The binder in this series covers a mostly helical surface of TsaB, a gammaproteobacterial tRNA threonylcarbamoyladenosine biosynthesis protein. The middle of this surface is nonpolar, built from leucines and small residues, and charged side chains stand around its rim.

Target sequence: MKILSLDTTEQACSAALLLDDELVERFEIAPRQHSRLLLPMVESLLAEAGLALAQLDALAFARGPGSFTGVRIATAVAQGLALGGDLPVAPVSSLLALAQGAARESGAGQVLALLDARMQEVYVLACVRGEHGLMEPLGAETVGPPAAVSLPGGGDWLLAGSGVAAYGEVLAHLGGTRLPEWQVHAADVARLAVALVRRGETVAAEAALPVYLRDQVAQKMTPLN

Starting minibinder, 63 residues: MSARGERPMAFINLVKGIVQRFQAELKRRGLRHREGDELLALFDELLSGYLAEVLERERRRAQ

Here is the predicted structure of the unmutated complex.
């Protein structure tokens, strides 16, 4: 299984190449540099592996939610490469990918993924460890005030991501352990994508679209930098 | 062109050529929508930026 994965949904820019059981990632925390860094990362990974684009089985990308401009960069690159290589695309929730990495880093079995949605809101997904060490969503992705966030059940929860960094005091009533510095990694996007690709739960390049949980004003967005 | 410049250039040219041909086919068949066209235009812009960076690095190495 050969999967190239992408993430630019927040401050980090990353690409990863999954080759059967081996995974190599390029990762940088680089605000406002996603547009410049992502394609060189992809080319570098393919060059190191000695692979042409058409030799991949699929592309994967963090489809959001996240930074409006950042999500569009990952989506645009995923579409363009998929068209260029005639490849299927596995869109992966950025919240699920965040939880996957946080669980891998901490050993936690229950992760509440929180991304700063700006405007005093957070994007939230509760995730639990499922089969083969993959995190699975417990319910739907939501957006709303941090004060309205609740845990879907008991036990020990890990709260992870930029939403925790931004609203830690407001979230204090939830308890739990914290990873406020955790970032989405393309490596975790690739890990989650394997099952989607095996089940044929992929889309054509032109159908690989971002998910916006809040209304967007795309025609009024200021370009990155 | 150095050997380090040849592989990124080949990648850029291959992908750009295939995408441009596919974009033209979608236009010819009338199978477009606004967001998809905007994303492909963004991708073309990103490729062009990467190309410019590769060419600039090669110019500096040639000095």
């Amino acid at each position: 299984m050969k999967i190239l994965s992408l993430d630019t949904t927040e401050q980090a820019c990353s690409a990863a190449l999954l080759l059967d059981d081996e995974l190599v990632e390029r990762f940088e925390i680089a605000p406002r540099q996603h547009s410049r860094l992502l394609l060189p990362m992809v080319e570098s990974l393919l060059a190191e592996a000695g692979l042409a684009l058409a030799q991949l089985d699929a592309l994967a990308f963090a489809r959001g939610p996240g930074s409006f401009t950042g999500v569009r960069i990952a989506t645009a690159v995923a579409q363009g490469l998929a068209l260029g290589g005639d490849l299927p695309v596995a869109p992966v929730s950025s919240l699920l990918a965040l939880a996957q990495g946080a669980a891998r880093e901490s050993g936690a079995g229950q992760v509440l993924a929180l991304l700063d949605a700006r405007m005093q809101e957070v994007y939230v997904l509760a995730c639990v460890r499922g089969e083969h060490g993959l995190m699975e969503p417990l319910g739907a992705e939501t957006v709303g005030p941090p004060a309205a966030v609740s845990l879907p059940g008991g036990g020990d929860w890990l709260l992870a991501g930029s939403g925790v960094a931004a609203y830690g005091e407001v979230l204090a009533h939830l308890g739990g352990t914290r990873l406020p510095e955790w970032q989405v990694h393309a490596a975790d996007v690739a890990r989650l994508a394997v099952a989607l690709v095996r089940r044929g739960e992929t889309v054509a390049a032109e159908a690989a679209l971002p998910v916006y949980l809040r209304d967007q004003v795309a025609q009024k967005m200021t370009p990155l930098n | 062109m150095s050997a380090r410049g040849e592989r990124p250039m080949a990648f850029i040219n291959l992908v750009k050529g295939i995408v441009q041909r596919f974009q033209a086919e979608l236009k010819r068949r009338g199978l477009r929508h606004r967001e998809g066209d905007e994303l492909l235009a963004l991708f073309d812009e990103l490729l062009s930026g990467y190309l410019a960076e590769v060419l600039e690095r090669e110019r500096r190495r040639a000095q």

Two binder helices lie across the target's central patch, which includes L39, A76, V77, G80 and L81. On one side, binder R7 in the first helix forms a salt bridge with target E43. On the other, binder E35 and E38 in the second helix pair with target R72.

All structures and outcomes here are computed rather than measured, and reflect how a structure prediction model rates each variant's interface. Each mutant is built on the best design so far, the incumbent, and compared with it.

## Mutant 1: P8Q

The swap P8Q is expected to enhance affinity, and the mutant becomes the incumbent. Position 8, early in the binder's first helix, rests against target E43 as either proline or glutamine, so the contacts do not explain the gain. Glutamine may suit the helix better, since proline restricts the backbone and lacks an amide hydrogen.

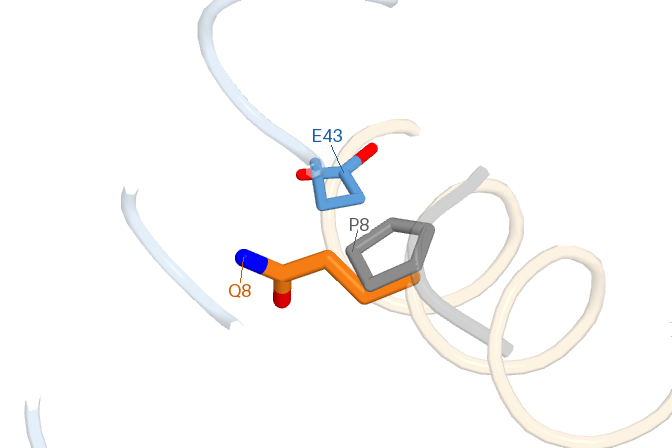
P8Q beside target E43, with the old side chain in gray, the new one in orange and the target in blue. Only one of the repeated predictions is pictured each time, with dashes for its possible hydrogen bonds; the text goes by what most predictions agree on, which may be fewer bonds.

## Mutant 2: Y50R

Y50R is predicted to weaken binding sharply and is dropped. From the second helix, the tyrosine lies against target L39, P40 and E43. Arginine could in principle pair with that glutamate, yet it finds no lasting partner. The binder shifts, its R7 loses target E43 and A47, and its Q8 also leaves E43. The ring seems to help hold both helices in place.

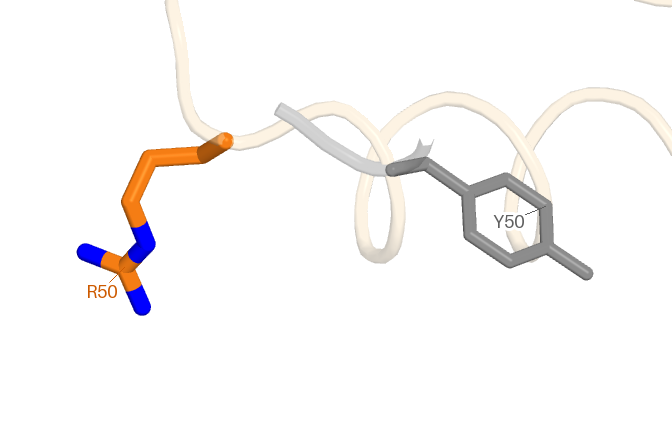
Y50R, with the old binder superimposed on the new pose.

## Mutant 3: L51A

With L51A, the mutant scores above the incumbent and replaces it. Neither leucine nor alanine at this second-helix position makes steady contact with the target, and elsewhere binder V15 loses touch with target L81. Nothing in these contacts accounts for the improvement, which may be an indirect effect on how the helices settle.

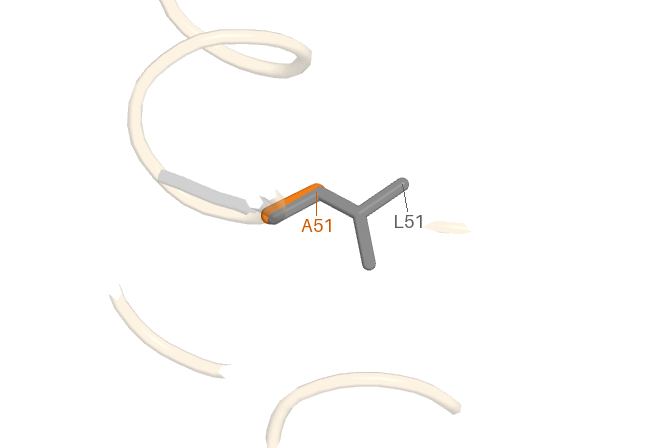
L51A, with no target residue near enough to draw.

## Mutant 4: Y50V

Y50V is predicted to destabilize the complex severely, so tyrosine stays. Valine keeps none of the ring's contacts with target L39, P40 and E43. The binder again moves, and its L39 separates from target R72. Nonpolar character alone appears insufficient here, probably because a short, branched side chain cannot span the surface that a ring covers.

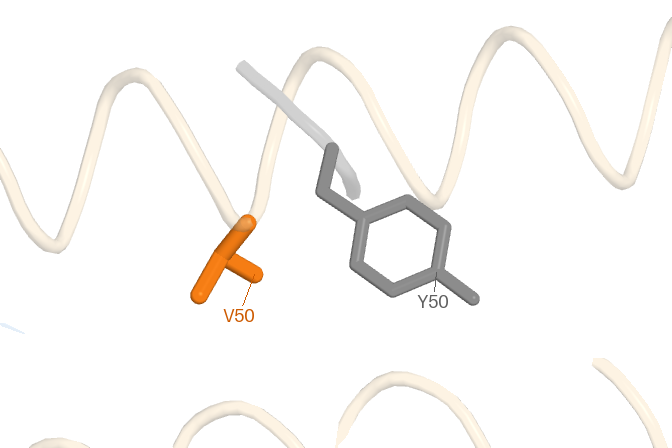
Y50V, with the old binder overlaid on the new pose.

## Mutant 5: L47A

The L47A swap leaves predicted affinity about the same and is not carried forward. Leucine in the second helix leans on target L39, which alanine only grazes, while binder V19 gains a contact with target L83. A residue can evidently sit in the interface without being essential: binder L47 and Y50 touch the same target leucine but respond very differently to shortening.

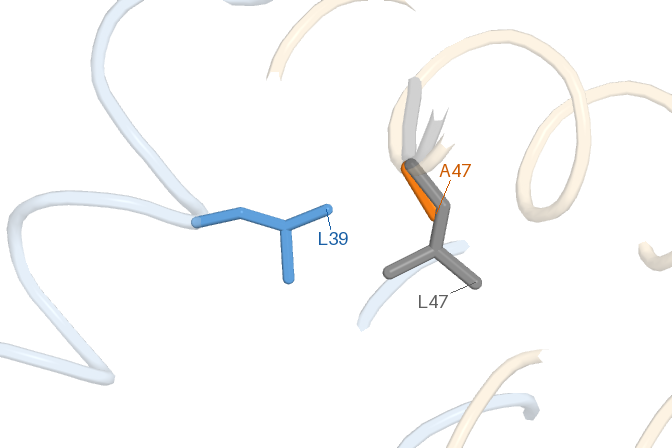
L47A next to target L39.

## Mutant 6: F43R

F43R is expected to reduce affinity greatly, and the incumbent stands. The phenylalanine projects from the second helix into the middle of the site, meeting target L39, A76, V77, G80 and L81. With arginine, the binder cannot be placed reliably, so there are no new contacts to interpret. A likely cause is the cost of burying a charge on a nonpolar patch.

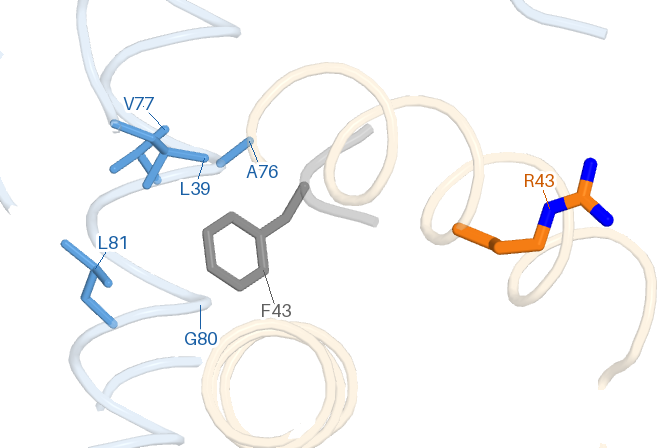
F43R laid onto the earlier design's pose, among target L39, A76, V77, G80 and L81.

## Mutant 7: F43A

The F43A mutant scores far below the incumbent and is set aside. Of the patch that phenylalanine covers, alanine reaches only target A76, and the binder changes position. Its L14 and I18 now meet target L53 and G80 respectively, and its R21 hydrogen-bonds to the backbone of target L83.

In exchange, binder R7 loses its salt bridge to target E43, and binder V19 and L39 leave target G80 and A76. In this background, removing the ring seems to leave a gap that the binder cannot close without disturbing other contacts.

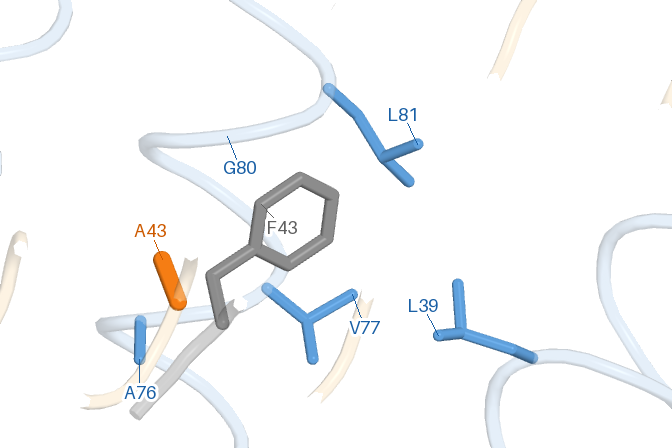
F43A facing target L39, A76, V77, G80 and L81.

## Mutant 8: I18A

I18A is predicted to strengthen binding and is kept. Isoleucine in the first helix presses on target G84, whereas alanine only brushes L83 and G84. Binder F11 gains contact with target L81, and binder F22 with target E206. Meanwhile binder V19 and F43 lose target G80 and L81 respectively, and a salt bridge between binder E53 and target R36 disappears.

Glycine exposes the target's backbone, so a smaller residue opposite it may let the neighboring aromatic side chains settle closer.

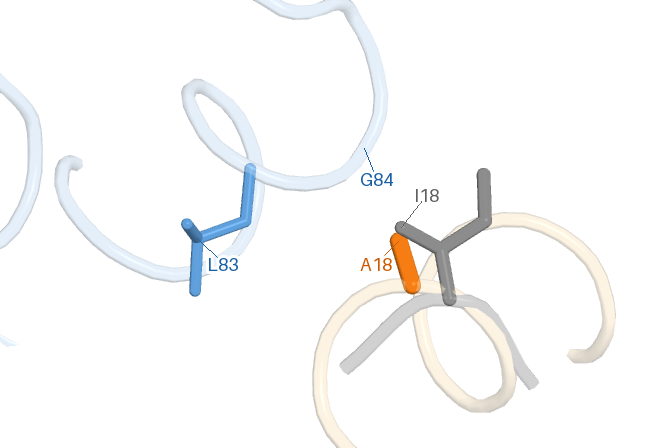
I18A opposite target L83 and G84.

## Mutant 9: Y50W

Y50W scores about level with the incumbent, which keeps its tyrosine. Tryptophan covers the same target residues, L39, P40 and E43, and binder R7 takes over from Q8 in nestling against that glutamate. Set beside arginine and valine, this result suggests that position 50 needs a broad aromatic face and can do without the tyrosine hydroxyl.

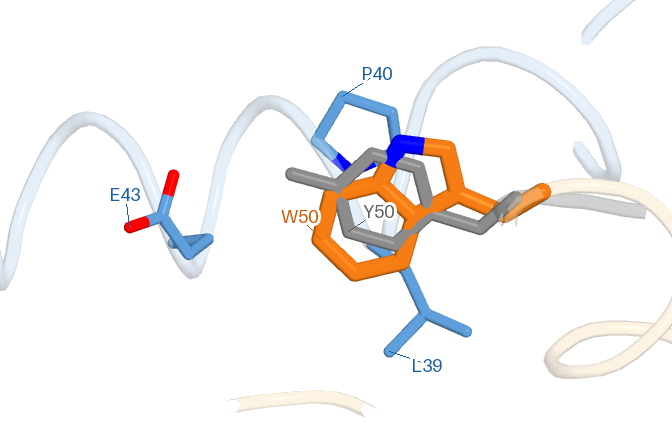
Y50W against target L39, P40 and E43.

## Mutant 10: Y50I

The swap Y50I is predicted to weaken binding drastically and is discarded. Where tyrosine sits on target L39, P40 and E43, the isoleucine mutant yields no trustworthy arrangement of the complex. Isoleucine is larger than valine but is likewise branched near the backbone and has no flat face, which supports the idea that shape matters here beyond hydrophobicity.

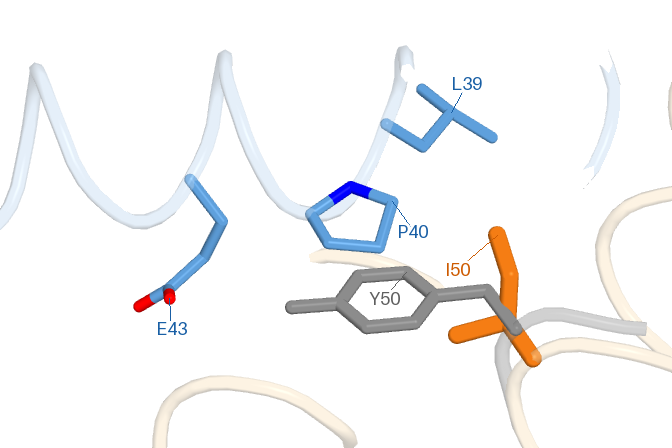
Y50I placed on the earlier design's pose, with target L39, P40 and E43.

## Mutant 11: G36I and F43A

Together, G36I and F43A are predicted to stabilize the complex, and both enter the incumbent. Near the start of the second helix, glycine scarcely reaches target Q79, while isoleucine makes contact with target E206. Alanine at position 43 retains target A76 but gives up L39, V77 and G80. Binder V15 and V19 both gain contact with target G80, and binder L39 leaves target A76.

F43A alone scores far below its incumbent in mutant 7, so context matters. Isoleucine may supply a new anchor while the valines make up for the missing ring. However, G36I is not tested alone, and the background now also contains I18A, so no single swap can take the credit.

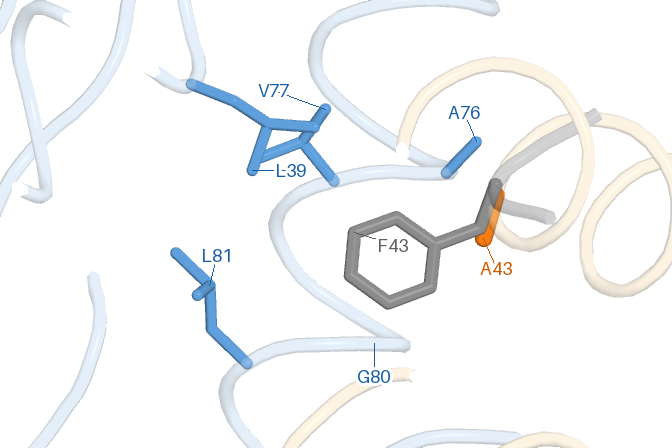
The F43A swap of the double mutant, with target L39, A76, V77, G80 and L81.

## Mutant 12: L14V

L14V is expected to leave affinity essentially unchanged, and leucine stays. In the first helix, valine turns a glancing contact with target G84 into a firmer one, and binder F11 picks up target L39. Either aliphatic residue seems adequate here, and added contacts do not necessarily make a better design.

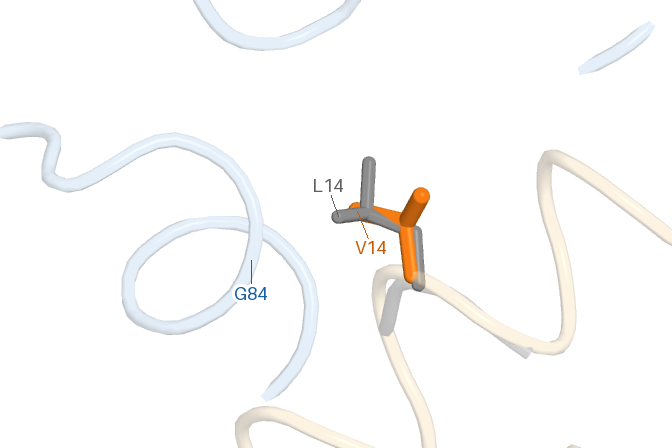
L14V near target G84.

## Mutant 13: H33Q and I36M

The pair H33Q and I36M scores on a par with the incumbent, and neither is retained. Position 33, in the loop between the binder's helices, has no persistent target contact before or after. Methionine at 36 meets target E206 as isoleucine does. Binder F11 gains target L39, while binder E35 slips away from target P210. Position 36 appears to accept either a branched or a flexible nonpolar side chain, although the paired swaps could mask each other.

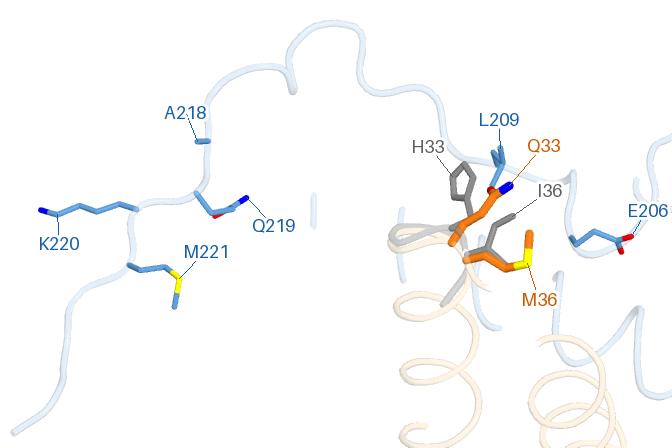
I36M and H33Q, with target E206, L209 and A218 through M221.

## Mutant 14: R29S

R29S makes no appreciable difference to predicted binding and is not adopted. At the end of the first helix, neither arginine nor serine engages the target steadily. Losing the length and charge probably costs little because neither is in use at the interface.

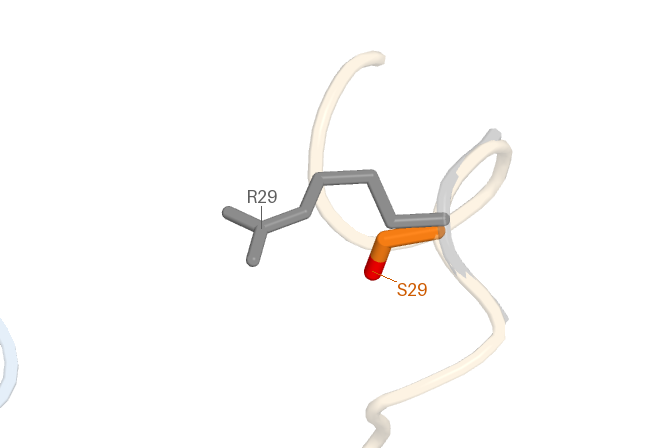
R29S, with no target residue within drawing range.

## Mutant 15: H33N

With H33N, the complex is predicted to be about as stable as before, so histidine remains. Neither side chain holds on to the target from this loop. Elsewhere, binder F11 gains target L39, and binder E35 loses its hydrogen bond to target Y212. As with glutamine, the result suggests that position 33 tolerates different polar residues.

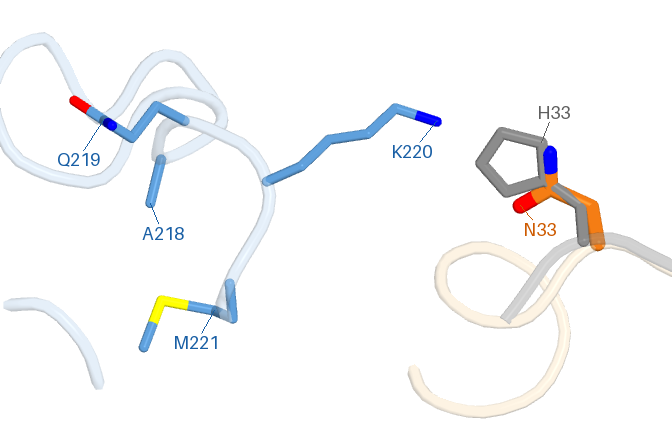
H33N near target A218, Q219, K220 and M221.

## Mutant 16: E38F and Y50E

Combining E38F with Y50E is expected to reduce affinity steeply, and the incumbent is unchanged. In the second helix, phenylalanine at 38 trades a salt bridge with target R72 for packing against R72, I73 and A76. Glutamate at 50 loses the ring's hold on target L39, P40 and E43. Binder R7 adds packing against target E43, and binder G30 and R32 form backbone hydrogen bonds with target L224 and T222, but these do not compensate.

Y50E is a plausible cause, since it removes the ring and brings a negative charge near target E43. Neither swap is tested alone, however, and the lost salt bridge may also matter.

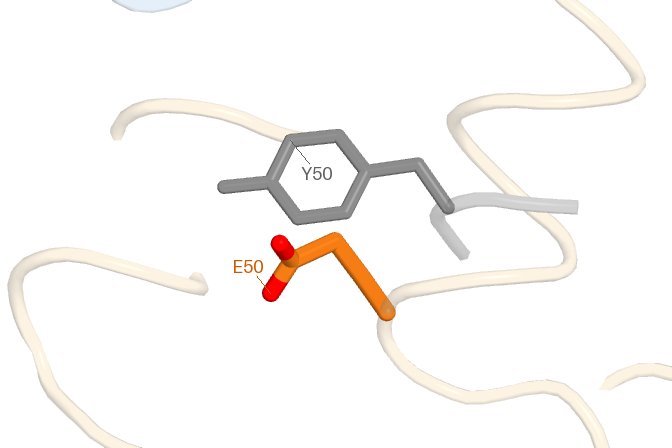
Y50E, with the old binder superimposed on the new pose.

## What TsaB wants from a binder

The best design is mutant 11, which carries P8Q, I18A, G36I, F43A and L51A and scores far above the start, with a confidently predicted interface.

Final sequence: MSARGERQMAFINLVKGAVQRFQAELKRRGLRHREIDELLALADELLSGYAAEVLERERRRAQ

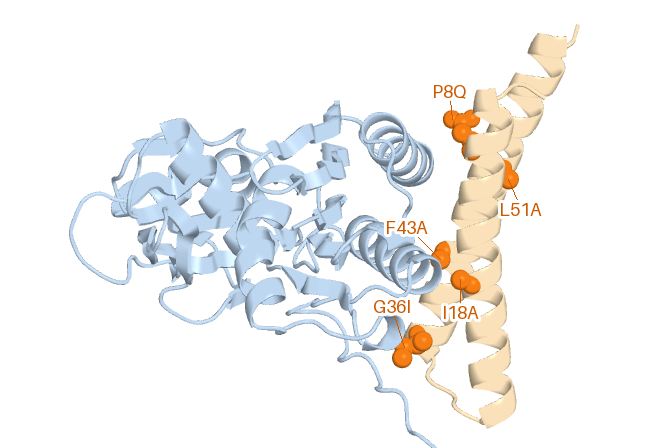
The final complex, with the target in pale blue, the binder in pale orange and the side chains that differ from the start as orange spheres.

The predictions most clearly favor an aromatic residue at binder position 50, over target L39, P40 and E43. Tyrosine and tryptophan both serve, while every mutant with a charged or branched aliphatic residue there scores far lower.

In the center, they favor nonpolar coverage. Binder F11, V15, V19 and F22 cover the region around target G80, L81 and L83, and binder L39 and L42 lie along the target helix from R72 to Q79. At the rim, binder R7 pairs with target E43, and binder E35 and E38 with target R72. These roles rest on modelled contacts, since none of these positions is swapped alone.

The preferred size depends on the surroundings. Alanine is favored over isoleucine at binder position 18, opposite target L83 and G84. At binder position 43, arginine is best avoided, and alanine is favored only in the company of A18 and a large nonpolar residue at 36 that reaches target E206. Binder Q8 and A51 are also preferred, for reasons the contacts do not reveal, while positions 14, 29, 33 and 47 tolerate the alternatives tried with little predicted change.